The binder covers a patch of short strands and loops on the ricin B-type lectin domain of SNAI', a ribosome-inactivating protein from Sambucus nigra. Exposed hydrophobic side chains lie there among acidic and polar ones.

The target sequence is: VEPLVTFIVGYEQMCLETNPGNNDVSLGDCSVKSASKVDQKWALYGDGTIRVNNDRSLCVTSEGKSSNEPIIILKCLGWANQRWVFNTDGTISNPDSKLVMHVDQNDVPLRKIILSHPSGTSNQQWIAS

The starting design, a 63-residue minibinder, is: MKHSEAERRRMAERLAERSIARIKRGEQPGSGSGALKGYSPEERREIWAQFRRLFRERYEALQ

In silico complex, binder last:
Amino acid sequence: VEPLVTFIVGYEQMCLETNPGNNDVSLGDCSVKSASKVDQKWALYGDGTIRVNNDRSLCVTSEGKSSNEPIIILKCLGWANQRWVFNTDGTISNPDSKLVMHVDQNDVPLRKIILSHPSGTSNQQWIAS
Amino acid sequence: MKHSEAERRRMAERLAERSIARIKRGEQPGSGSGALKGYSPEERREIWAQFRRLFRERYEALQ
């Protein structure tokens, strides 16, 4: 079964993105201009992994299981901290930690993604589109 | 901030080293959530920001 390839739109209608060659994820303006150096398309696999579409060996990964810990990109190795669920309430959760993807509004220069307790706030809302 | 810049930097280095050591052993990354118990939210954000850079540098060195 082929994975779903999608944009992941979050806080302030910005897209989850990563740059080739680094291990960070952040938010950026959603772009249909493929000339950008950022990757904003993700392959959602049935095993719960969220993979960089242009390099499907790379997975969205949480550092640890606690609130405020970074979400980064690492090689897909089947770890529990690489498994995510898109929930009907708009959150993307990691079942192992029971925490959700959260945009750190106070991060400077900002838009880094962390694990956080569910709070019902807009910076935890995501749409695969 | 209650902790000096040097203390915060040293903590970020320690967290990155611990996470990388786990990866070298074939374990999922993790630096220990309790390590930052004495740190304020602002300090934790700054420490995690440094961690992201330091972790990336060390992880790339493994490749």
């Amino acid at each position: 079964v082929e994975p779903l390839v999608t944009f992941i739109v979050g806080y302030e209608q910005m897209c989850l993105e990563t740059n080739p060659g680094n291990n960070d994820v952040s938010l950026g303006d959603c772009s249909v201009k493929s000339a950008s150096k950022v990757d904003q398309k993700w392959a959602l696999y049935g095993d719960g992994t969220i993979r960089v579409n242009n390099d499907r060996s790379l997975c969205v990964t949480s550092e640890g299981k606690s609130s405020n810990e970074p979400i980064i990109i690492l090689k897909c190795l089947g770890w529990a901290n690489q498994r995510w669920v898109f929930n009907t309430d708009g959150t993307i959760s990691n079942p192992d930690s029971k925490l959700v993807m959260h945009v750190d509004q106070n991060d400077v220069p900002l838009r880094k993604i962390i694990l956080s307790h569910p709070s019902g706030t807009s910076n935890q809302q995501w749409i695969a589109s | 901030m209650k902790h000096s810049e040097a203390e915060r930097r040293r903590m970020a280095e320690r967290l990155a080293e611990r996470s990388i050591a786990r990866i070298k052993r074939g374990e999922q990354p993790g630096s220990g959530s309790g390590a930052l118990k004495g740190y304020s939210p602002e300090e934790r954000r700054e420490i995690w920001a440094q961690f992201r850079r330091l972790f990336r540098e060390r992880y790339e060195a493994l490749q």

Every structure and binding outcome described here is computed, and none is measured.

The binder's second helix lays W48, F51, F55 and Y59 across the target's P70, I72 and L74, while its R52 pairs with target D24. The preceding loop meets target E63, S66, L74, W79 and N81. Each mutant is made from, and compared with, the best binder so far, called the template.

The mutant S31->A/S40->T is predicted to match the template. Binder loop residue S31 hydrogen-bonds to target E63 through both backbone and side chain, and alanine keeps only the backbone bond. Position 40 has no lasting contact either way, while binder W48 gains a hydrogen bond to the backbone of target N68. The serine hydroxyl appears dispensable, but neither mutation is kept.

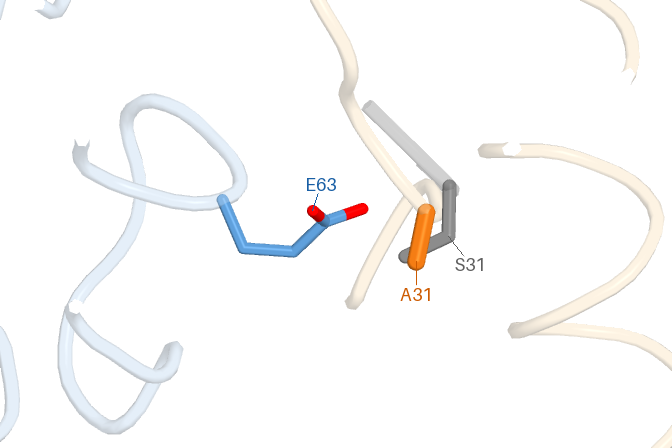
S31->A is shown with target E63, with the old side chain in gray, the new one in orange and the target residue in blue. In every panel, a dashed line is a polar contact in that particular model; the text follows the consensus of the predictions, so the two can differ.

For E27->Y/G30->N, the modelled strength of binding persists. Binder position 27 only grazes target W79 as either residue, and N30, like the glycine, bonds to target E63 through its backbone. Nearby gains and losses may cancel: binder I23 gains contact with target W79 and binder Q28 bonds to the backbone of target N81, while binder P29 leaves target L74 and binder S31 trades its side-chain bond to target E63 for packing. The template stays.

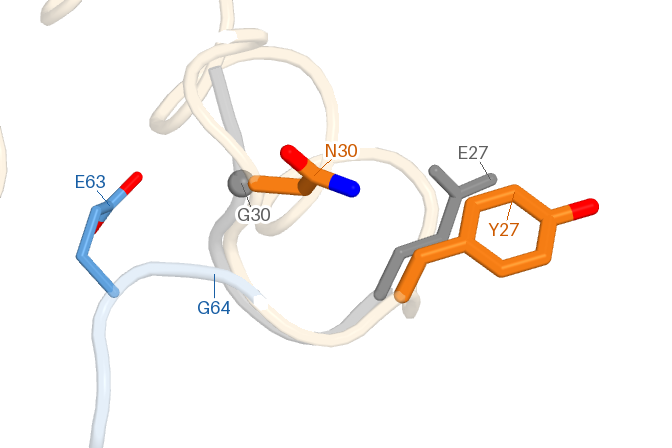
E27->Y/G30->N is shown with target E63 and G64.

The computed interaction between the target and the E60->H mutant is essentially unaffected. The glutamate, near the end of the second helix, only brushes target G21 and N23, so there may be little to lose. The mutant cannot be placed with confidence, which leaves the histidine's contacts unknown, and it is not adopted.

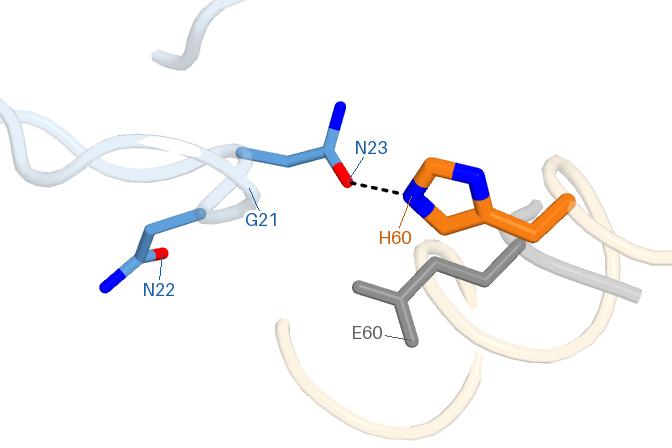
E60->H is shown with target G21, N22 and N23.

Predicted affinity for S19->E/Q28->R goes down. In the template, S19 of the first helix hydrogen-bonds to target E63, and Q28 of the loop rests against target W79 and N81. A glutamate facing E63 could turn that bond into repulsion, but the mutant has no reliable pose and the two effects cannot be separated. Both mutations are dropped.

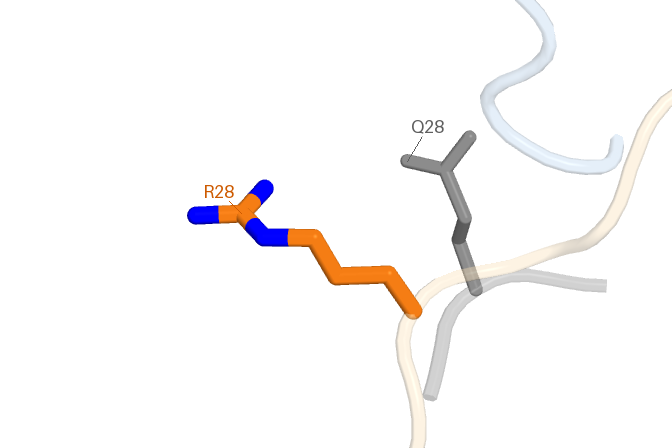
Q28->R is shown with the old binder laid onto the new pose and no target residue near enough to draw.

On its own, S40->T stands level with the template in the prediction. Neither side chain at this loop position holds a contact with the target. Elsewhere, binder P29 shifts from target L74 to N81, and hydrogen bonds from binder S31 to target E63 and from binder R52 to target I71 disappear without evident cost. The template is unchanged.

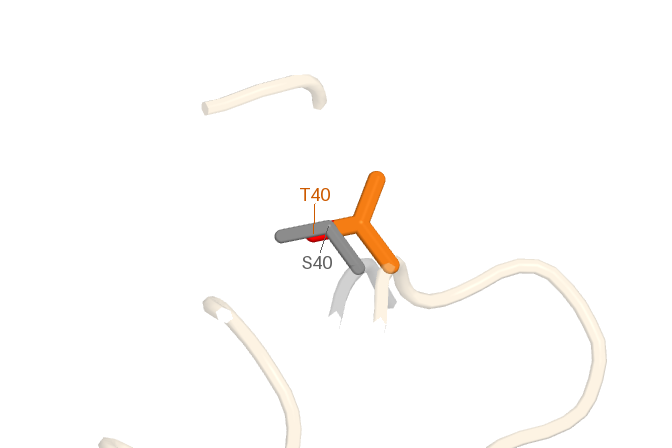
S40->T is shown with no target residue near enough to draw.

For Q28->W/R52->Y, the expected strength of binding shrinks. Binder R52 forms a salt bridge with target D24, lies against target P70 and K112, and hydrogen-bonds to the backbone of target I71 and I113. Tyrosine lacks the charge and multiple donors for that network, although tryptophan may also disturb the loop's fit on target W79 and N81. The mutant's placement is uncertain, and it is discarded.

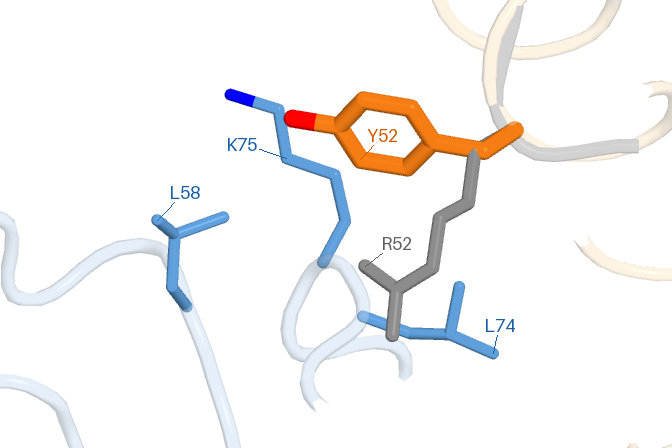
R52->Y is shown with target L58, L74 and K75, with the old binder laid onto the new pose.

The modelled interaction between the target and Q28->R/Y59->W suffers. Binder Q28 normally touches target W79 and N81, and binder Y59 covers target L74; no dependable pose shows what their larger replacements do. Both mutants carrying Q28->R fall behind, which casts suspicion on the arginine without isolating it. The template stays.

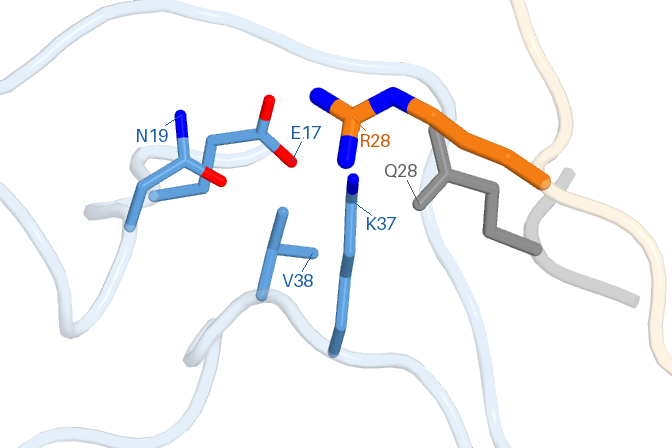
Q28->R is shown with target E17, N19, K37 and V38, with the old binder laid onto the new pose.

Predicted affinity for R45->H/F51->Y goes down. In the template's second helix, R45 reaches target N106, and F51 sits against target E63 and P70. Histidine may be too short, or the added hydroxyl may fit poorly, but the pose is too doubtful to decide. Neither mutation is kept.

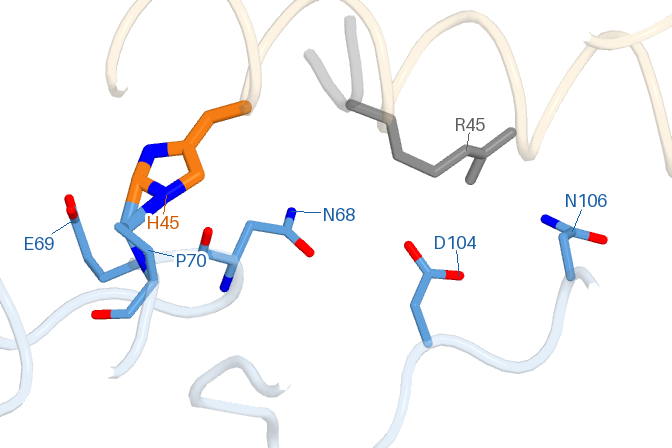
R45->H is shown with target N68, E69, P70, D104 and N106.

The mutant S19->Y/I23->V is predicted to underperform the template. Both positions lie in the first helix, where S19 bonds to target E63 and I23 lightly touches target L74 and W79. The new contacts cannot be assigned, and the mutant is discarded. A need for a small residue at position 19 would fit both the glutamate and tyrosine results, though neither is tested alone.

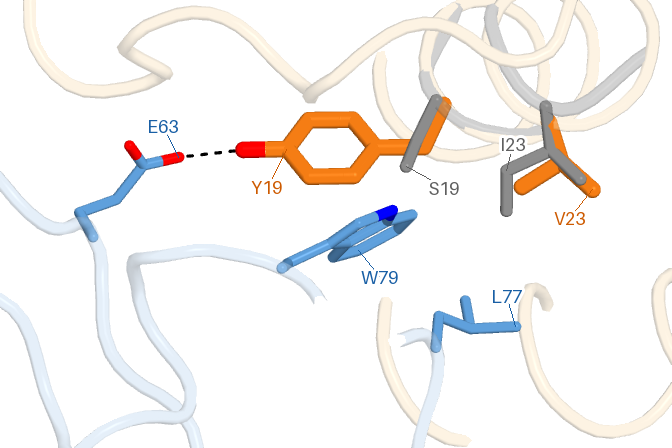
S19->Y/I23->V is shown with target E63, L77 and W79, with the old binder laid onto the new pose.

For R52->E, the computed strength of binding shrinks. This single mutation isolates the arginine. No trustworthy pose emerges, but glutamate would be expected to repel target D24 and cannot donate the hydrogen bonds to the backbone of target I71 and I113. The template keeps R52.

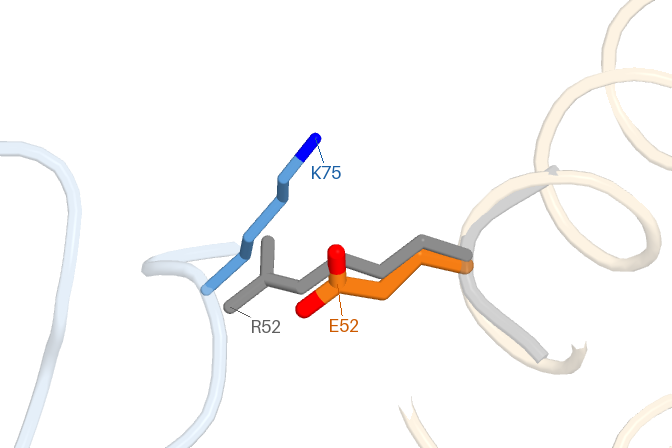
R52->E is shown with target K75, with the old binder laid onto the new pose.

The predicted interaction between the target and R52->W suffers. Tryptophan offers a broad packing surface but no charge to pair with target D24, and again the binder finds no convincing placement. With tyrosine, glutamate and tryptophan all falling short, the site seems to favor arginine's combination of reach, charge and hydrogen-bond donors. The template stays.

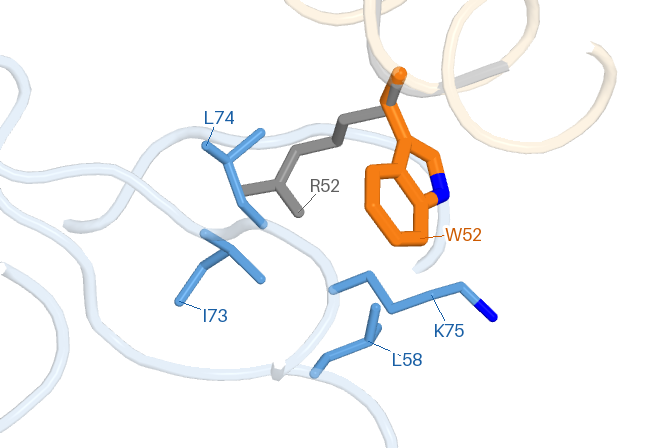
R52->W is shown with target L58, I73, L74 and K75, with the old binder laid onto the new pose.

Predicted affinity for S31->A/E60->R goes up. Binder A31 again keeps only the backbone bond to target E63, while binder R60 hydrogen-bonds to the backbone of target G21, which the glutamate scarcely reaches. Since S31->A is neutral alongside S40->T, arginine is the likelier cause, though it is not tested alone. Histidine at position 60 brings no gain, suggesting that a long, charged donor does more than removal of the acid. This mutant becomes the template.

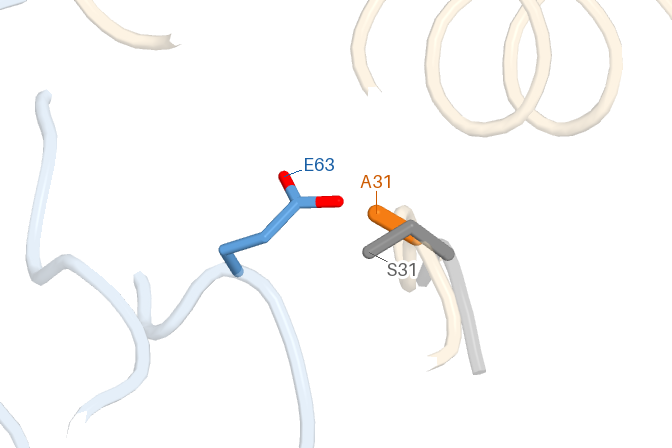
S31->A is shown with target E63.

The mutant G30->D is predicted to outperform the new template. This loop position loses its backbone hydrogen bond to target E63 and now places a negative charge near target E69. Both changes look unfavorable, so the contacts do not explain the gain. The aspartate is carried forward.

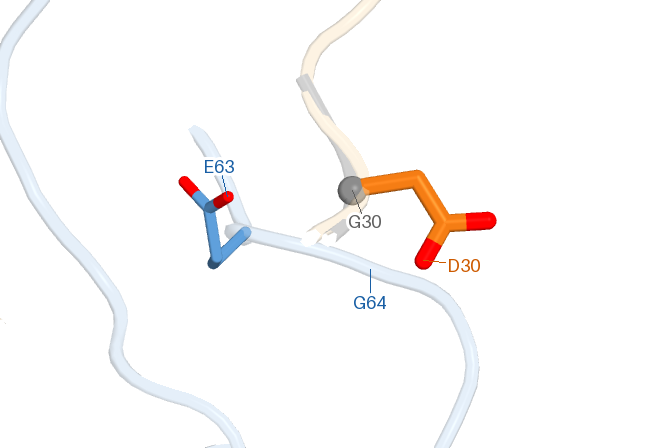
G30->D is shown with target E63 and G64.

For K2->R/G32->N, the modelled strength of binding grows. Binder position 2 makes no sustained contact as either residue, and loop position 32 goes from none to a glancing touch on target E69. Binder A31 now bonds backbone to backbone with target E63, binder F55 gains packing against that same glutamate, and binder R56 loses contact with target N23. Replacing a flexible glycine may settle the loop, but neither mutation is isolated. Both enter the template.

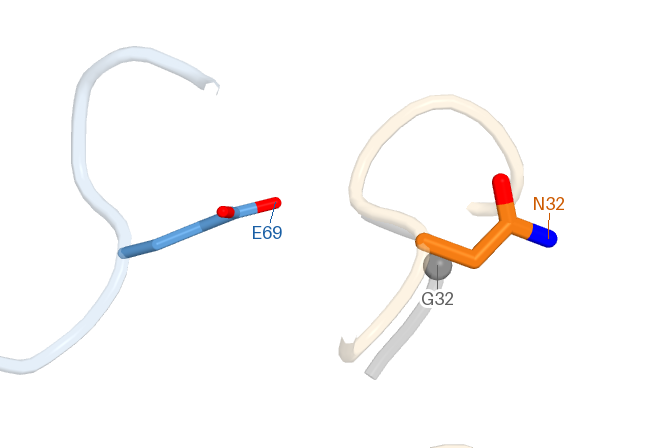
G32->N is shown with target E69.

The computed interaction between the target and R2->K/A35->N is about the same. Neither loop position engages the target steadily, before or after. Binder R45 loses its contact with target N106, and binder R56 its salt bridge with target D24, without apparent penalty. That lysine can return hints that G32->N accounts for the previous gain, although A35->N clouds the comparison. The template stays.

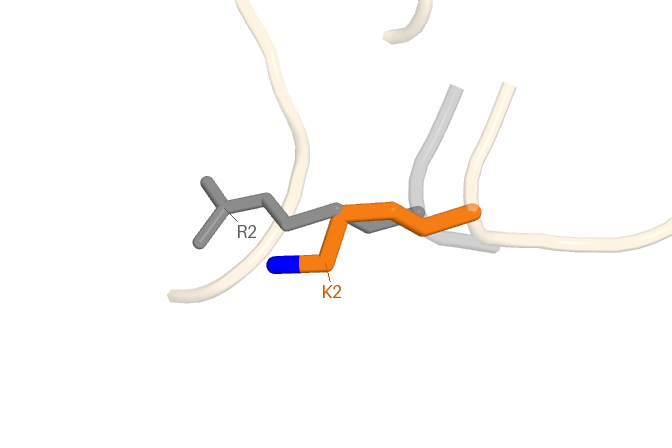
R2->K is shown with no target residue near enough to draw.

The best design overall carries K2->R/G30->D/S31->A/G32->N/E60->R. It is predicted to bind far better than the starting design, and its interface is modelled with moderate confidence.

Its sequence is: MRHSEAERRRMAERLAERSIARIKRGEQPDANSGALKGYSPEERREIWAQFRRLFRERYRALQ

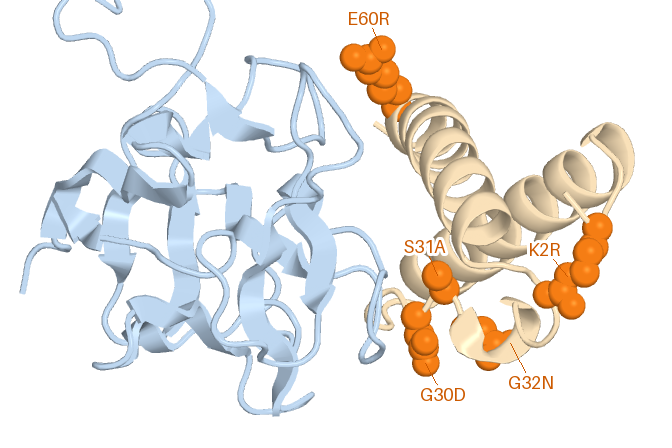
The final complex is shown with the target in pale blue, the binder in pale orange and the side chains that differ from the start as orange spheres.

The predictions favor a binder anchored by arginine at position 52, paired with target D24 and bonded to the backbone of target I71 and I113. Around it, the best design keeps the aromatic W48, F51, F55 and Y59 over the target's P70, I72 and L74. Further arginines serve the polar edges in the model: R45 meets target N106, R56 pairs with target D24, and R60 reaches the backbone of target G21.

On the other side of the interface, the predictions favor a small hydrogen-bonding residue at binder position 19 facing target E63, and glutamine at 28 against target W79 and N81, though both preferences rest on paired mutations. The favored binder loop carries D30, A31 and N32, holding target E63 through its backbone and target E69 through binder S33. The clearest thing to avoid is an acidic or aromatic residue at binder position 52. With less certainty, the predictions also disfavor larger residues at 19 and 28, and histidine at 45 combined with tyrosine at 51.